A binder for this site on the catalytic subunit of molybdopterin synthase, from Gammaproteobacteria, must cover exposed aromatic and aliphatic side chains while accommodating the charges and backbone polar groups among them. All structures and effects described here come from computational prediction, and none has been confirmed by experiment.

The target sequence is MMSTRINCQVQHDDFDVAAVYQTLQQTPLCGAVVLFVGLVRQQFDGQLQALELEHYPQMTEKAMRKIAQEACERFDIHALEVIHRVGVLAPQDQIVLVGAAAPHRSDAFAAAQFLMDFLKNQVPIWKKVHVLEQGAPQAQWVDIKQSDIQAAARWQFQTT

The starting design, an 81-residue minibinder, is GISVDAKVKYNDAKNSYDVIADITLRKDGKETKSRVKSGYVHFDEDEDILKAPLASAKTNVRLVVKFDKKGKNIEVEVFED

In silico complex, binder last:
């Protein structure tokens, strides 16, 4: 019986998508790899200067690992990679990587989507947007949105 | 200054807690009020407490509401920039 490999990291430094792919590709008996990479999307008519991310240390990492372990219990996954950045990120910078290696594509896709739905909803990362308003810098924390809770709810299967 | 009033209530339909924070920011002789709800409640098994992170764009505040497994002993940690 082969154990599932899970790597969860919160880090300031960027991550190398190709290196993560190669690690997942080498997972035995897998016919599918799915990668999702979240990027800082330019907003505010091009006036977004930065997205600043803060985590609650140890709590954020524990939450990520718990959700990754739940994905492995729900789906036939042999390897998972979850990397979330913190710090000040510019437009187009990489924010988050979720990678899943599985024997079949349905499990790889499902696990990646499951993880992203819960990361947005159940992993505590605060976001501050830095924008220029008429040339003047402004910075504002973003409310935690209830719509992310509904996205995660679709994974709660109805029993009997 | 910043004042926070946090409320915690178990929601049987969700099998989870609803956490609401009413934030009052008093700055430059003006008062700004905001109500925010947590989308996530984390159970810390090591500390045996629950933690709900929240943030408000309207008041530009982030915070964590901490409470026990019975929804009592509510404490609020506010993070200032």
């Amino acid at each position: 019986m082969m154990s599932t490999r899970i790597n969860c990291q919160v880090q300031h430094d960027d991550f190398d998508v190709a290196a993560v792919y190669q690690t997942l590709q080498q997972t035995p008996l897998c016919g599918a790899v799915v990668l999702f990479v979240g990027l800082v999307r330019q907003q505010f008519d091009g006036q977004l200067q930065a997205l600043e991310l803060e985590h609650y240390p140890q709590m954020t990492e524990k939450a990520m690992r718990k959700i990754a372990q739940e994905a492995c219990e729900r789906f036939d996954i042999h390897a998972l990679e979850v990397i979330h950045r913190v710090g000040v990120l510019a437009p187009q910078d990489q924010i988050v990587l979720v990678g899943a290696a599985a024997p079949h594509r349905s499990d790889a896709f499902a696990a990646a989507q499951f993880l992203m739905d819960f990361l947005k909803n159940q992993v505590p990362i605060w976001k501050k947007v830095h924008v220029l308003e008429q040339g003047a810098p402004q910075a504002q924390w973003v409310d935690i949105k209830q719509s992310d809770i509904q996205a995660a709810a679709r994974w709660q299967f109805q029993t009997t | 200054g910043i004042s926070v009033d946090a409320k915690v209530k178990y929601n049987d339909a969700k099998n989870s807690y609803d956490v609401i924070a009413d934030i009052t920011l008093r700055k430059d002789g003006k008062e700004t009020k905001s109500r925010v709800k947590s989308g996530y409640v984390h159970f810390d098994e090591d500390e045996d407490i629950l933690k709900a992170p929240l943030a408000s764009a309207k008041t530009n505040v982030r915070l964590v509401v901490k409470f026990d497994k019975k929804g009592k002993n509510i404490e609020v940690e506010v993070f200032e920039d």

Every mutation is in the binder. Each mutant is compared with its parent, the best design up to that point.

The double mutant Arg62Val/Lys66Glu is expected to reduce affinity sharply. In the parent, binder Arg62 lies against target Glu54, Trp126 and Trp141, and binder Lys66 hydrogen-bonds to target Tyr56. The mutant cannot be placed reliably on the target. Shortening one strand residue and reversing the charge of the other could each be responsible.

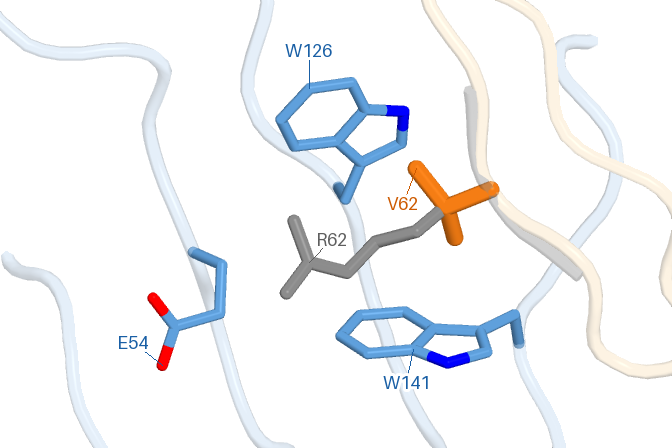
Arg62Val is overlaid on the parent's pose beside target Glu54, Trp126 and Trp141, with the old side chain gray, the new one orange and target residues blue. These views use one predicted model apiece and draw its polar contacts as dashes; some don't hold up in repeat predictions, and the text doesn't count them.

With Pro53Met, the modelled interaction gets much weaker. The proline, in a binder strand, rests on target Met59, Pro124 and Trp126. No dependable complex emerges with methionine, suggesting that the longer side chain is poorly accommodated in this parent.

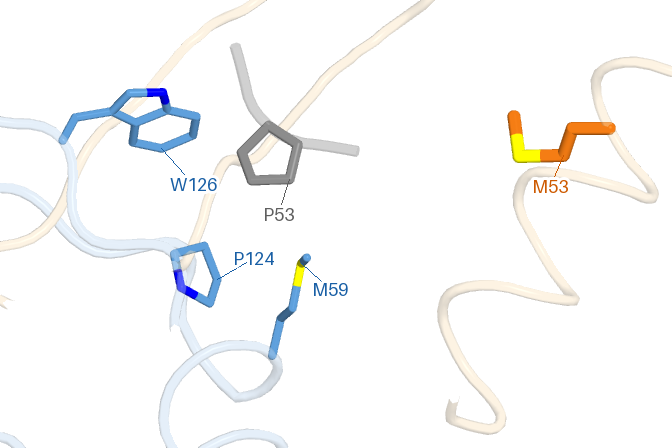
Pro53Met is overlaid on the parent's pose near target Met59, Pro124 and Trp126.

Asp46Asn together with Arg62Phe also brings a large predicted loss. Asparagine removes the charge behind a loop salt bridge to target Lys62, while phenylalanine replaces the arginine lying across the target's two tryptophans. The binding geometry becomes uncertain, and this pair alone cannot show which change matters.

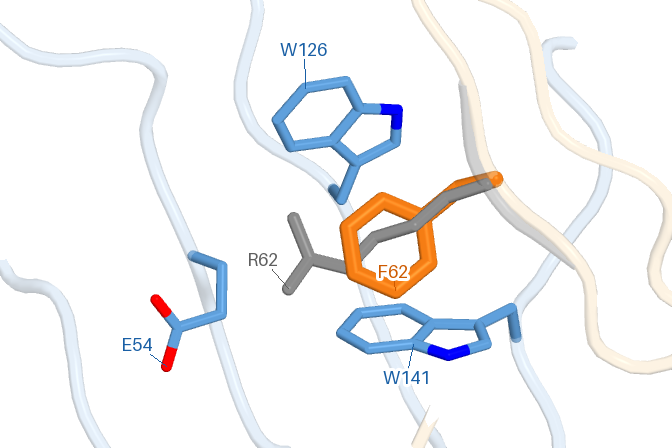
Arg62Phe, from the double mutant, is overlaid on the parent's pose with target Glu54, Trp126 and Trp141.

Arg62Phe on its own makes the modelled interaction far weaker. Again no credible pose is found, so this mutation is sufficient to account for the preceding loss. Arginine probably suits the spot because its flexible chain and flat cationic tip can meet tryptophan rings next to the target's acidic Glu54.

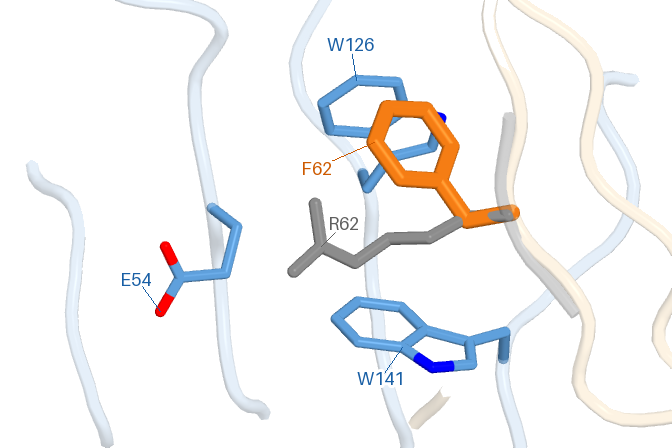
The single mutation Arg62Phe is overlaid on the parent's pose with target Glu54, Trp126 and Trp141.

Combining Asp46Met with Phe79Tyr is expected to lower affinity greatly. The first removes the acidic partner of target Lys62, and the second adds a hydroxyl to a strand ring that contacts target Tyr56 and Trp126. Without a trustworthy complex, neither can be singled out.

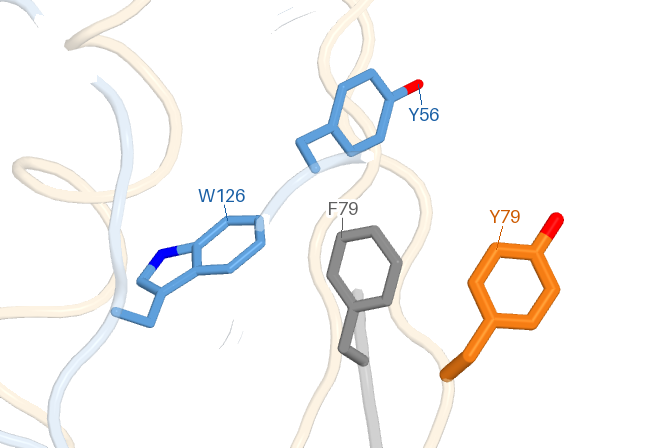
Phe79Tyr is overlaid on the parent's pose beside target Tyr56 and Trp126.

Asp81Gly leaves predicted affinity essentially unchanged, and the starting design remains the parent. The C-terminal aspartate forms a salt bridge with target Lys128 and both hydrogen-bonds to and leans on target Trp141. Glycine keeps only a backbone hydrogen bond to Lys128, and binder Ala57 loses its bond to target Gln140. These polar contacts may contribute little because water competes for them.

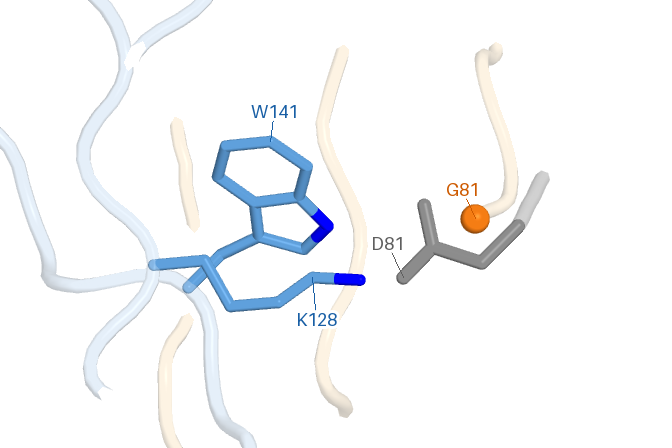
Asp81Gly is shown with target Lys128 and Trp141.

With Tyr40His and His42Phe, the modelled interaction gets stronger, and this mutant becomes the parent. Binder Tyr40 touches target Gln122 and Pro124 and hydrogen-bonds to the Gln122 backbone, whereas histidine keeps only side-on contact with Gln122. At binder position 42, the histidine against target Met59 and Lys62 gives way to a phenylalanine against Ala63. A nonpolar ring may suit this helix face, but the contacts do not clearly explain the gain, and neither mutation is tested alone.

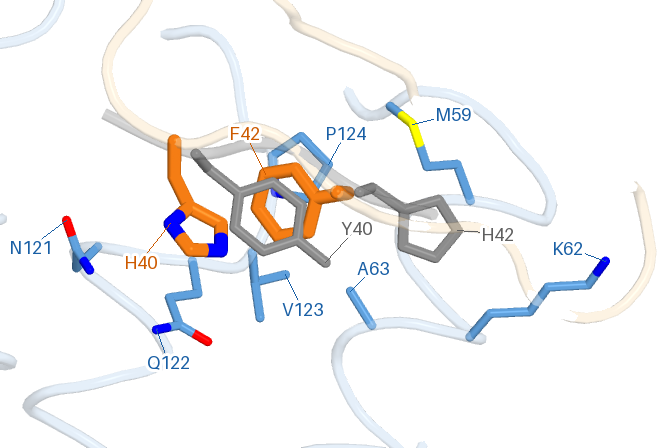
His42Phe and Tyr40His are shown with target Met59, Lys62, Ala63 and Asn121 through Pro124.

Adding Thr24Val and Pro53Met is expected to reduce affinity severely. Binder Thr24 has no persistent target contact, while Pro53 here sits on target Pro124 and Trp126. The complex is again poorly defined, as with Pro53Met alone, although a contribution from the valine cannot be excluded.

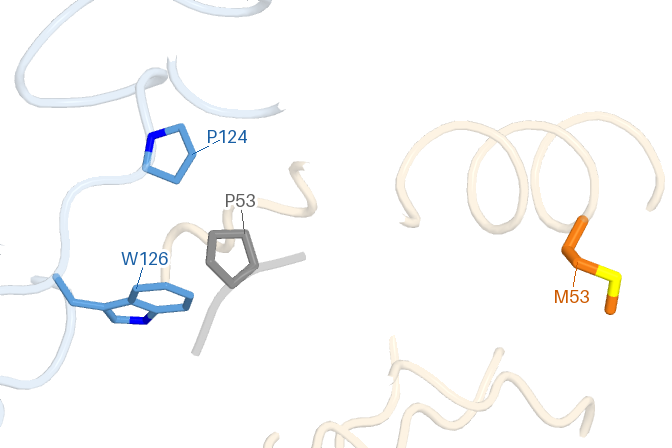
Pro53Met is overlaid on the parent's pose with target Pro124 and Trp126.

Lys51His with Pro53Met is expected to enhance affinity, and both are carried forward. Histidine retains the lysine's contacts with target Tyr56 and Met59. Methionine keeps the proline's contacts with target Pro124 and Trp126 and reaches on to Ile125 and Ile144, covering more nonpolar surface. Binder Phe42 also gains contact with target Lys62 and binder Lys66 with target Tyr56, while binder Arg62 loses touch with target Glu54. Given the two earlier losses with Pro53Met, the methionine seems to depend on its surroundings, plausibly on His51 two places along the same strand.

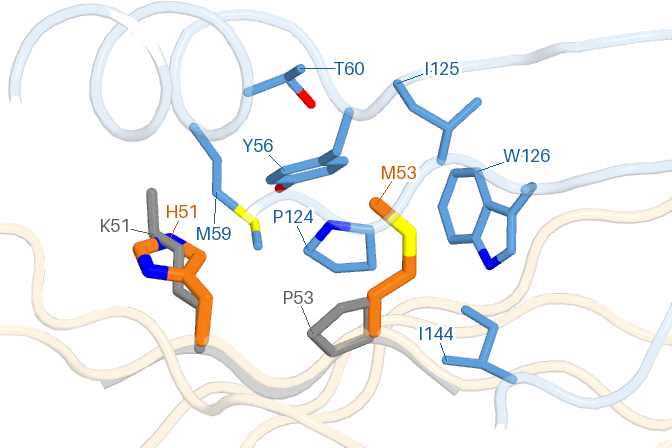
Pro53Met and Lys51His are shown with target Tyr56, Met59, Thr60, Pro124, Ile125, Trp126 and Ile144.

The modelled interaction is far weaker for Phe42Asp/Arg62Tyr. Aspartate trades the ring's contacts with target Met59, Lys62 and Ala63 for a salt bridge to target Lys66, while tyrosine touches target Glu54 and both tryptophans. The binder moves, its Glu45 loses a salt bridge to target Lys66, and its own Lys66 and Phe79 no longer rest on target Tyr56. Lost nonpolar contact and the replacement of arginine are both plausible causes.

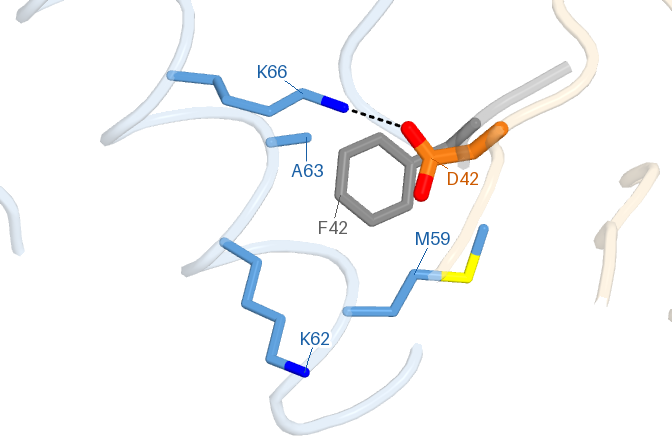
Phe42Asp is shown with target Met59, Lys62, Ala63 and Lys66.

Asp44Thr with Lys66Met is expected to reduce affinity. The aspartate pairs with target Lys62 and the binder's lysine hydrogen-bonds to target Tyr56, but neither replacement keeps a regular contact. Binder Phe42 slips from target Lys62 and Ala63 toward Pro124, and binder Glu45 loses its salt bridge. One or both polar contacts probably help hold this edge in place.

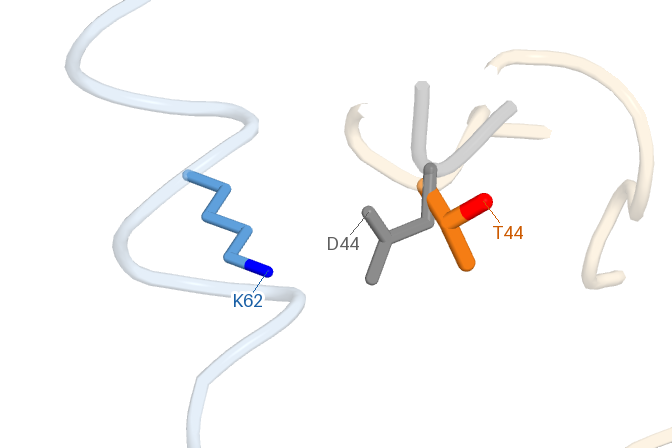
Asp44Thr is shown with target Lys62.

Val61Thr strengthens the modelled interaction and yields a new parent. The valine makes no lasting target contact, and threonine only grazes target Trp141, so the effect is probably indirect. The binder settles differently: its Ser38 hydrogen-bonds to the backbone of target Ile144 and meets Gln146, and its His40 bonds to the backbone of target Gln122. The salt bridge from binder Asp46 to target Lys62 is lost.

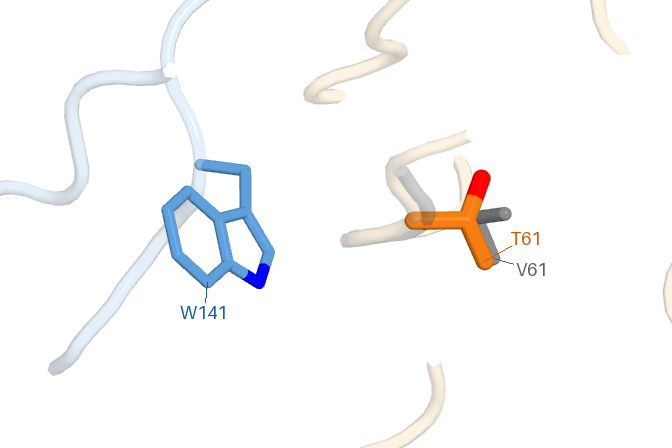
Val61Thr is shown with target Trp141.

Thr61Asn weakens the modelled interaction. Asparagine likewise just brushes target Trp141, but the pose changes. Binder His40 loses its hydrogen bonds to the backbone of target Gln122 and Val123, and binder Ser38 leaves target Gln146. New contacts from binder Phe42 to target Pro124 and binder His51 to target Tyr56 apparently do not compensate. Threonine may be favored for combining polarity, which valine lacks, with strand-favoring β-branching, which asparagine lacks.

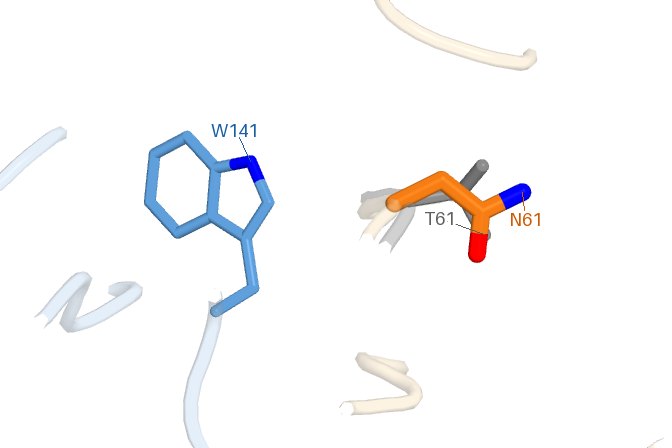
Thr61Asn is shown with target Trp141.

A large drop in affinity is predicted for Asp68Val/Phe79Tyr. The loop aspartate scarcely reaches target Phe157, and valine makes no consistent contact. Tyrosine stays on target Trp126 but leaves Tyr56. As the binder repositions, its His51 gains contact with Tyr56, but its His40 and Lys66 lose hydrogen bonds and its Met53 leaves target Ile144. Both mutants containing Tyr79 fare poorly, which casts suspicion on the hydroxyl without isolating it.

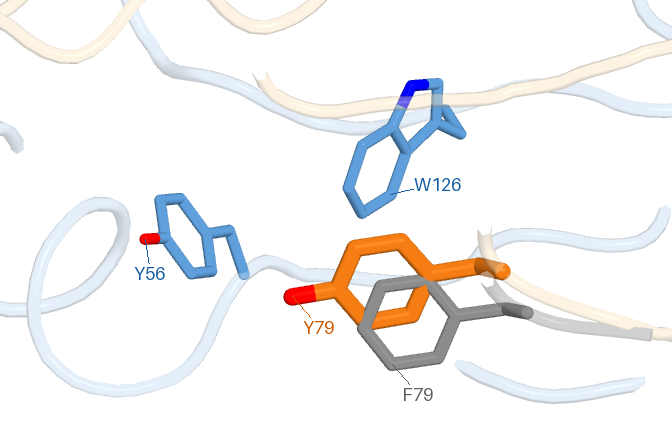
Phe79Tyr is shown with target Tyr56 and Trp126.

Leu50Phe is expected to reduce affinity. The leucine, in a binder strand, rests against target Phe157, whereas the bulkier ring finds no stable partner. The binder shifts, regaining its Asp46 salt bridge and its His51 contact with target Tyr56, but losing the Ser38 contacts and the His40 bond to target Gln122. This roughly reverses the exchange seen with Val61Thr, suggesting that the bonds to the target backbone are the more valuable.

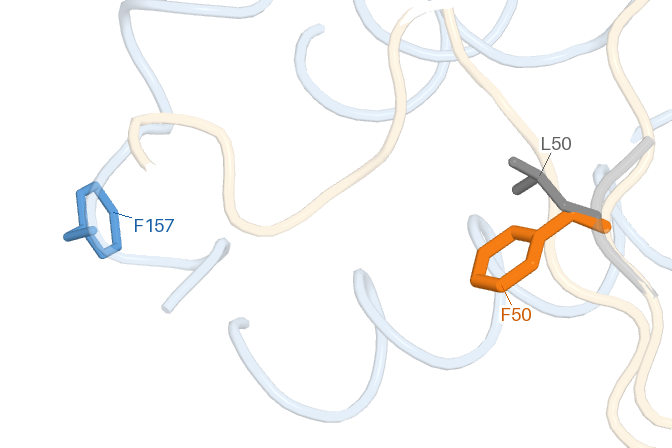
Leu50Phe is shown with target Phe157.

The best design overall carries Tyr40His, His42Phe, Lys51His, Pro53Met and Val61Thr. Its interface is predicted with confidence, and its modelled interaction is far stronger than that of the starting design.

Its sequence is GISVDAKVKYNDAKNSYDVIADITLRKDGKETKSRVKSGHVFFDEDEDILHAMLASAKTNTRLVVKFDKKGKNIEVEVFED

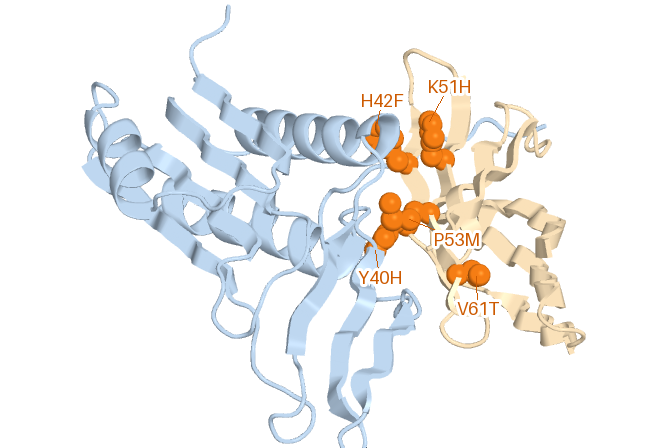
The whole final complex is shown with the target pale blue, the binder pale orange and side chains that differ from the start as orange spheres.

The predictions favor a binder that covers the target's nonpolar surface and secures its edges with polar contacts. Around target Tyr56, Trp126 and Trp141, they favor arginine at binder position 62 and retain Val64 and Phe79. Binder Met53 covers target Pro124 to Trp126 and Ile144, but is favored only in the company of His51. The target helix from Met59 to Lys66 appears to suit binder Phe42 flanked by acidic Asp44 and Glu45. Binder Ser38, His40, Leu54 and Asn60 hydrogen-bond to the target, with Thr61 apparently supporting the pose, while binder Lys66 bonds to target Tyr56 and binder Leu50 meets target Phe157.

The predictions disfavor phenylalanine at binder positions 50 and 62 and asparagine at 61. Less certainly, since these changes occur only in pairs, they argue against Asp42, Tyr79 and removing the charges at binder positions 44 and 66. Salt bridges are not all equally useful, as the one from binder Asp81 can be given up with little predicted effect.